Side-chain replacements in a minibinder against a family 25 glycoside hydrolase

The binder covers a broad surface of a glycoside hydrolase family 25 protein from Chitinophagaceae, taking in several strands and the loops and helices around them. All structures and outcomes here are computed predictions, and none comes from a laboratory measurement.

Target sequence: MDLLPGDLAPVLDVETYTGNDIDAFLNEIEVWLKLVEAHYGIKPVLYSNAAFYNQYLHDRFSDYPLWVAHYQNRDKPRVDREWQFWQHSETGRVNGIRGKVDFNVFNGDSASFEALRIPLKNR

Starting binder, 88 residues: MAEISEEELRELFRGFRASSDEELEDLRRRFPRALVPVQLRVDGGPVLLAARADDPPPPRPIAFVGERRPADDLSPDLRVRLFRRILD

In the starting model, the binder's first strand pairs with the target backbone at D102, N104 and F106, and its fourth strand pairs with target L8, V11 and D13. Each mutant is compared with the parent sequence, meaning the best design up to that point.

With L24->F, D54->T and F64->R, the binder is predicted to hold the target far more loosely. In the parent, second-helix L24 grazes target F103, loop residue D54 hydrogen bonds to target S110, and third-strand F64 rests on target D7, L8, F113 and R117. The mutant has no reliable pose. An arginine may be unwelcome beside the target's hydrophobic residues and R117, but the three effects cannot be separated.

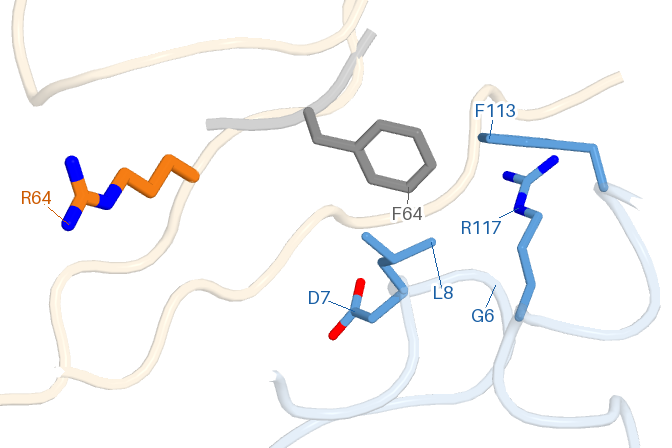
F64->R, with the mutant laid onto the parent's pose near target D7, L8, F113 and R117; the old side chain is gray, the new one orange and the target blue. Dashes in these pictures mark polar contacts in a single prediction; a bond that most other predictions lack is treated as absent in the text.

The effect of F31->A with Q39->K is to leave predicted binding about as it was. Binder loop position 31 gives up its packing on target V105. In the first strand, K39 leans on target V94 instead of making Q39's hydrogen bonds to target D102. The pair is tolerated but not kept.

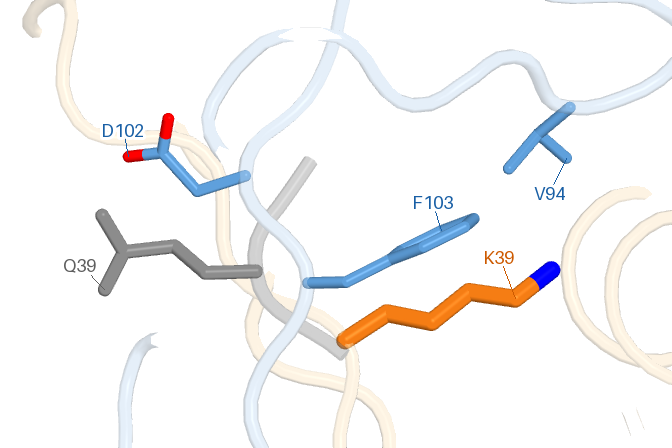
Q39->K near target V94, D102 and F103, with the parent laid onto the mutant's pose.

Versus the parent sequence, the mutant with L12->D, E23->K and D26->E is expected to bind about equally well. First-helix position 12 still touches target I97. In the second helix, K23 loses a hydrogen bond to target S89 but stays against target F103, while E26 preserves the salt bridge to target R74. Most contacts survive, which may explain the tolerance, and the parent stays.

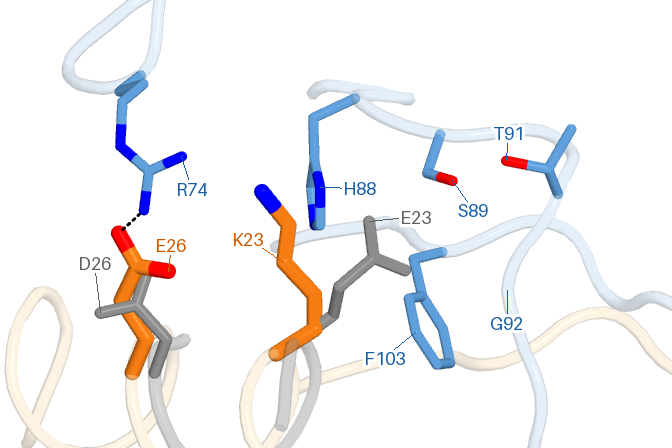
E23->K and D26->E with target R74, H88, S89 and F103.

The mutant carrying G15->N, L35->F and P37->M is predicted to bind more strongly than the parent. In the first strand, F35 retains the leucine's contacts with target F106 and F113 and also reaches target D109 and S110. M37 sits on target F85, N104 and F106, much as proline did, and both positions keep their backbone pairing. First-helix N15 has no steady partner. Fuller hydrophobic packing is a plausible cause, though no replacement is tested alone. All three are carried forward.

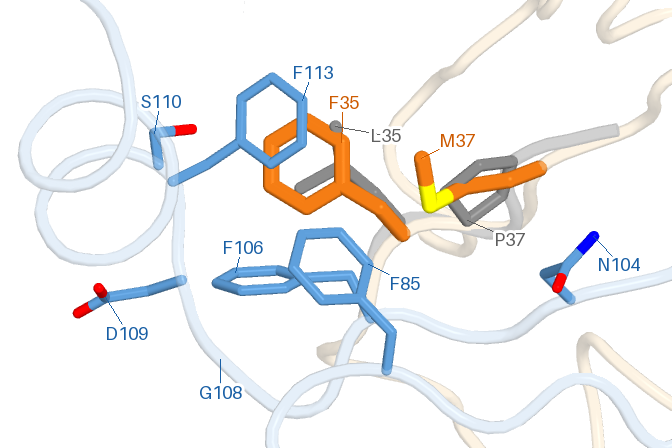
P37->M and L35->F with target F85, N104, F106, S110 and F113.

The combination D26->K, A50->M and F64->M behaves in the model as a binder roughly equivalent to the parent. K26 gives up the salt bridge to target R74. M64 keeps hold of target L8 and F113, and second-strand M50 now packs against F113 too. The methionines may together stand in for the aromatic ring. The parent is retained.

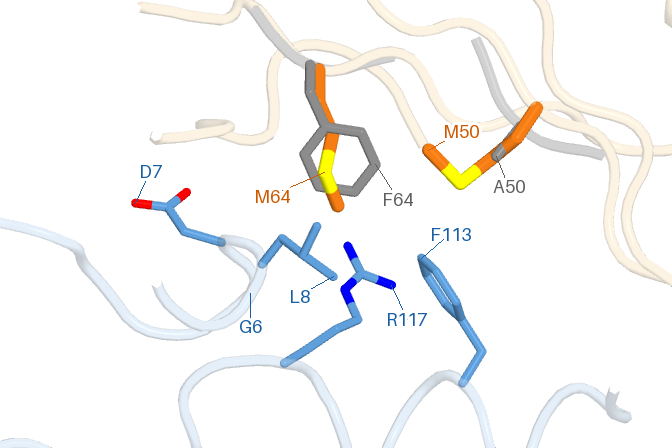
F64->M and A50->M with target L8, F113 and R117.

With E25->A and A34->G, the binder is predicted to hold the target more tightly. Second-helix position 25 has no steady target contact before or after, and loop position 34 only skims target F106 and G108. Binder R30 gains a hydrogen bond to the backbone of target D75, but the contacts offer no clear explanation. Both replacements enter the parent sequence.

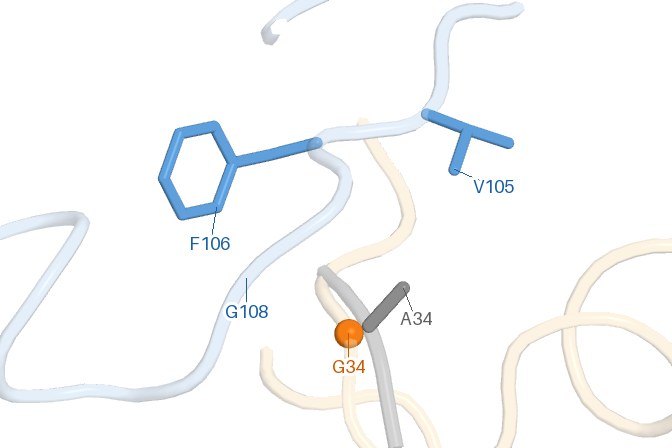
A34->G beside target V105, F106 and G108.

What F64->N does is sharply reduce predicted binding. The phenylalanine covers target D7, L8 and F113, whereas asparagine scarcely reaches L8. This patch appears to need a large nonpolar side chain, consistent with the tolerated methionine mutant and the poor arginine mutant. F64 stays.

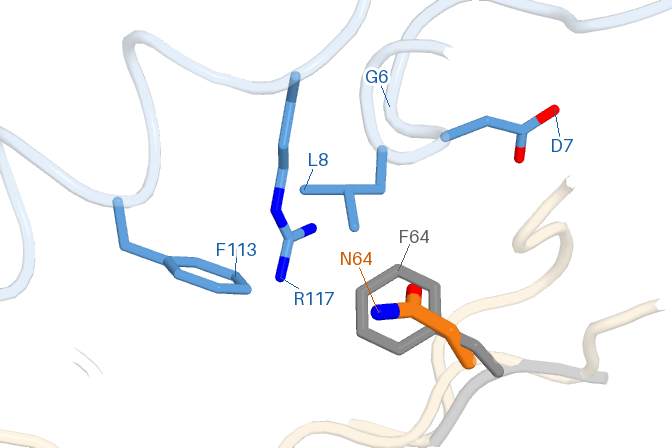
F64->N with target D7, L8, F113 and R117.

Versus the parent sequence, M37->A is expected to bind far worse. Alanine keeps the backbone hydrogen bond to target N104 but loses the packing against target F85, N104 and F106. Strand pairing alone seems insufficient: proline and methionine both reach these aromatic rings, and a methyl group does not. M37 is retained.

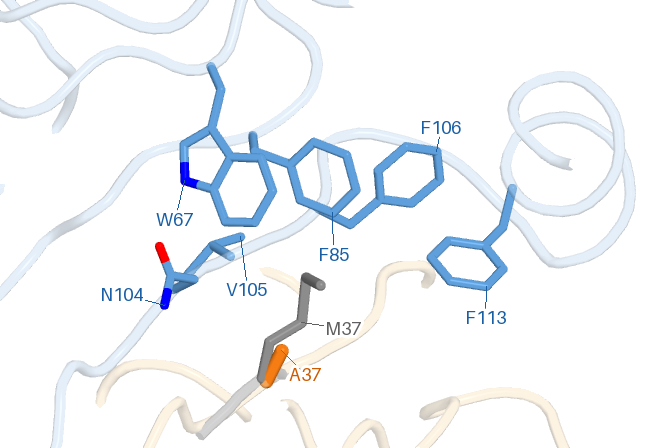
M37->A with target F85, N104 and F106.

The mutant carrying M37->R, L74->F and V80->F is predicted to bind much more weakly than the parent. Loop residue F74 and fourth-strand F80 stay on target W32 and add contacts, with target V31 and with target M1 and L12 respectively. R37, however, loses both the aromatic packing and the backbone bond to target N104. A charge at this hydrophobic site is the likeliest cause, although it is not isolated. None is kept.

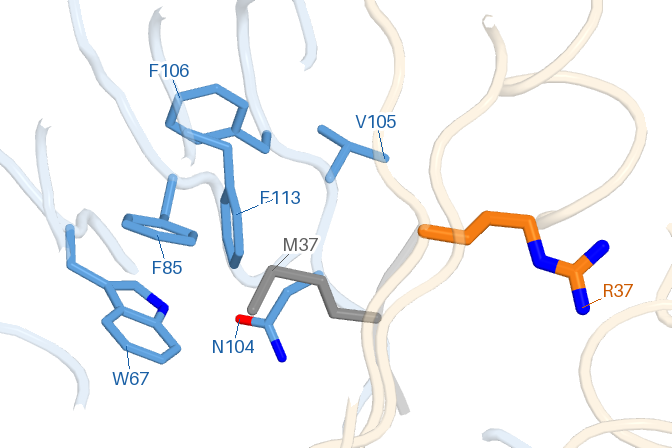
M37->R with target F85, N104 and F106.

The pair A2->K and R79->N behaves as a binder of about the parent's predicted strength. Near the binder's N terminus, K2 lets go of target G99 and K100. Fourth-strand N79 no longer packs on target D13 but still bonds to its backbone, suggesting that the main chain matters more here. The parent is unchanged.

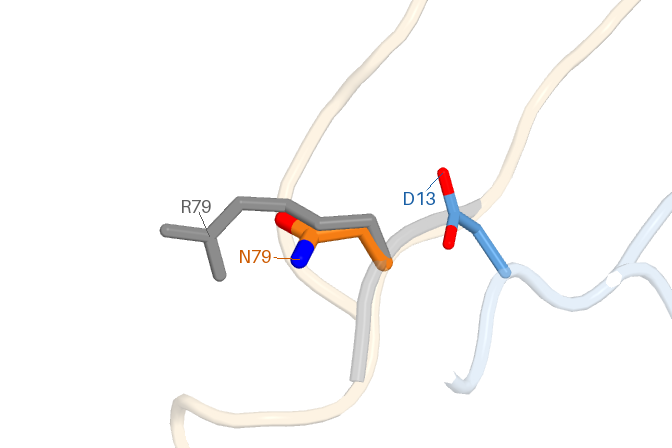
R79->N beside target D13.

With V36->I and L40->R, the binder is predicted to hold the target more loosely. Both lie in the first strand. Position 36 only brushes target N104 either way, while R40 loses the leucine's contact with target V101 and finds no steady substitute. That lost nonpolar contact may account for the decline, and the pair is dropped.

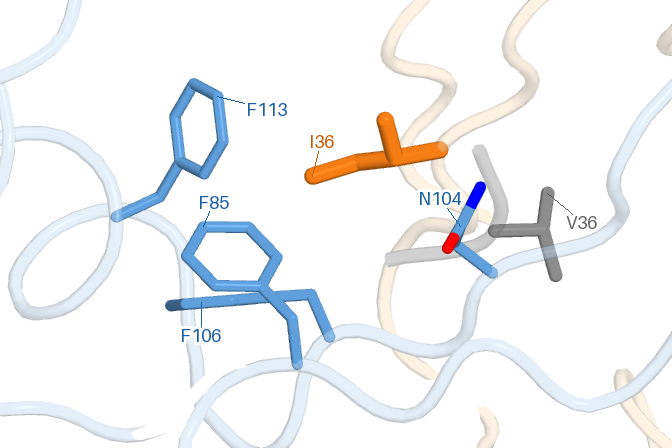
V36->I near target F85, N104 and F106, with the parent laid onto the mutant's pose.

The effect of R33->H is to leave computed binding essentially as it was. Either side chain at this loop position makes only glancing contact with target G108 and D109, so there is probably little to lose. R33 remains.

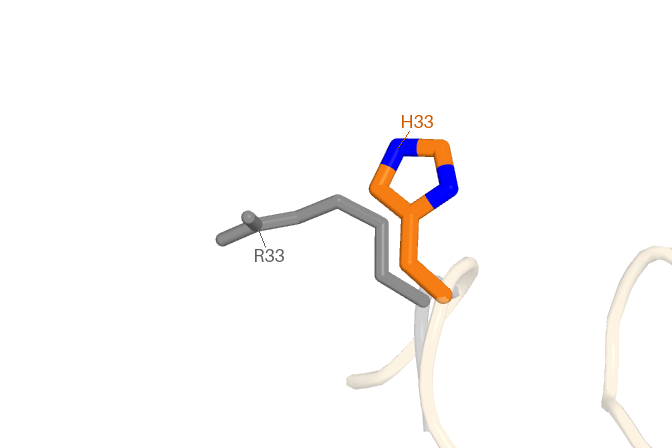
R33->H, with no target residue near enough to be drawn.

Versus the parent sequence, S19->G with I62->V is expected to bind worse. Loop position 19 loses its light touch on target V94 and N95. Third-strand I62 packs against target F113 and R117, and the shorter valine only grazes R117. Thinner coverage of F113 may contribute, though the A2->K, R79->N mutant loses that contact without evident cost. Neither replacement is kept.

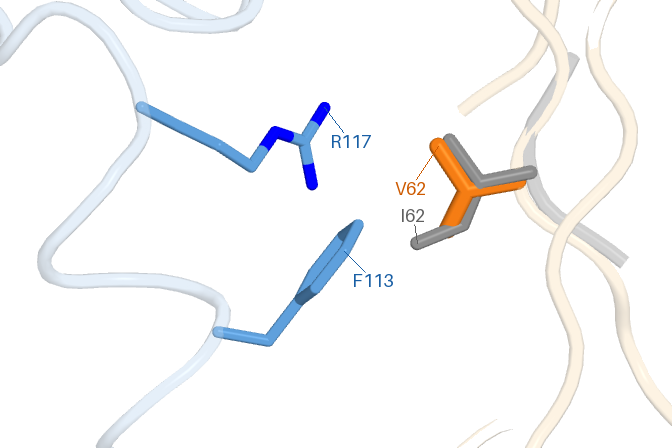
I62->V with target F113 and R117.

The F35->V mutant is predicted to bind more weakly than the parent. Valine preserves the backbone bond to target F106 and the packing on F106 and F113, but no longer reaches target S110. The starting leucine also falls short of S110, so the larger ring probably fills this site best. F35 stays.

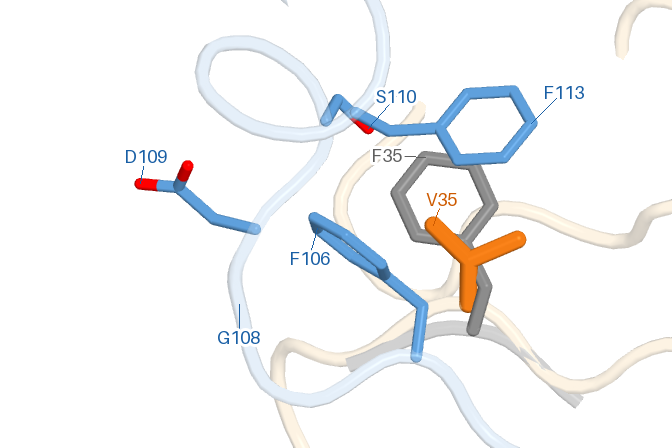
F35->V with target F106, S110 and F113.

The V38->G mutant behaves in the model as an improved binder. This first-strand position loses its packing on target V101 and F103. Meanwhile, binder F16 settles against target F103 and binder N15 hydrogen bonds to the backbone of target G96. Removing the valine may let the first helix sit closer, although the N15 bond also appears in mutants that bring no gain. G38 is carried forward.

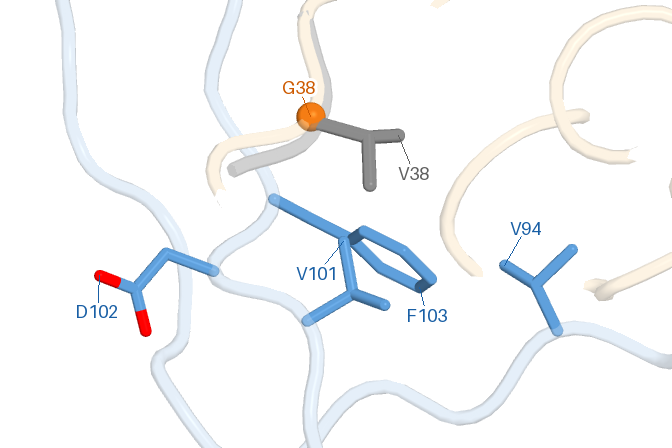
V38->G with target V94, V101, D102 and F103.

With N15->Q and Q39->D, the binder is predicted to hold the target far more loosely. Q15 loses the hydrogen bond to target G96. D39 keeps the backbone pairing with target D102 but places a negative charge beside it. Repulsion would fit the earlier tolerance of lysine here, though either replacement could contribute. Both are discarded.

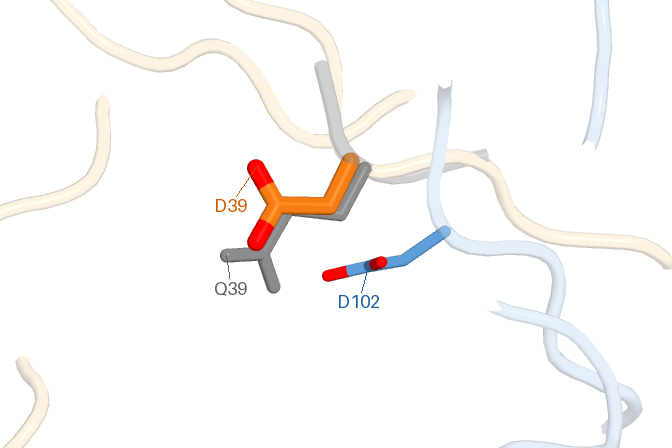
Q39->D beside target D102.

What L82->E does is leave predicted binding about level. The fourth-strand leucine touches target M1, L3 and P10, and glutamate keeps only L3. New salt bridges from binder R84 to target D7 and from binder D88 to target R117 may offset the loss. L82 is retained.

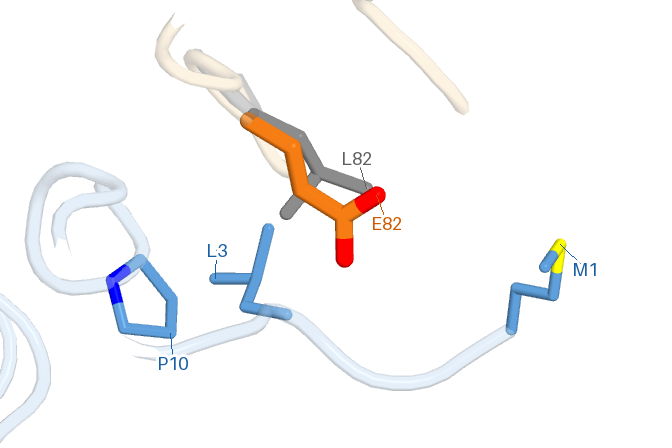
L82->E with target M1, L3 and P10.

The best design overall is the V38->G mutant, which also carries G15->N, E25->A, A34->G, L35->F and P37->M. Its modelled interface is confident, and it is predicted to bind far better than the starting binder.

Final sequence: MAEISEEELRELFRNFRASSDEELADLRRRFPRGFVMGQLRVDGGPVLLAARADDPPPPRPIAFVGERRPADDLSPDLRVRLFRRILD

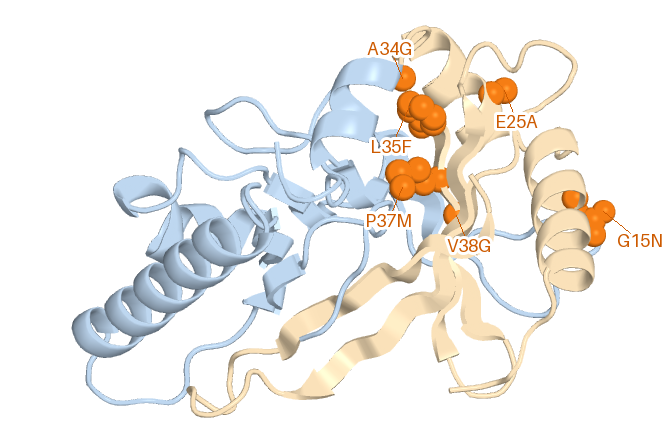
The final complex, with the target pale blue, the binder pale orange and side chains that differ from the start shown as orange spheres.

The predictions favor a binder that pairs with the target's strands and covers the hydrophobic surface beside them. The clearest needs are at three binder positions: a large aromatic residue at 35 against target F106, S110 and F113, a nonpolar residue such as methionine at 37 reaching target F85, and a bulky hydrophobe at 64 over target L8 and F113. Glycine is preferred to valine at 38. Combined replacements lend weaker support to asparagine at 15, leucine at 40 and isoleucine at 62. Binder positions 26, 33, 79 and 82 accept the replacements tried. The predictions disfavor shrinking the side chains at 35 and 37, putting polar or charged groups at 37 or 64, and probably placing an acidic residue at 39 next to target D102.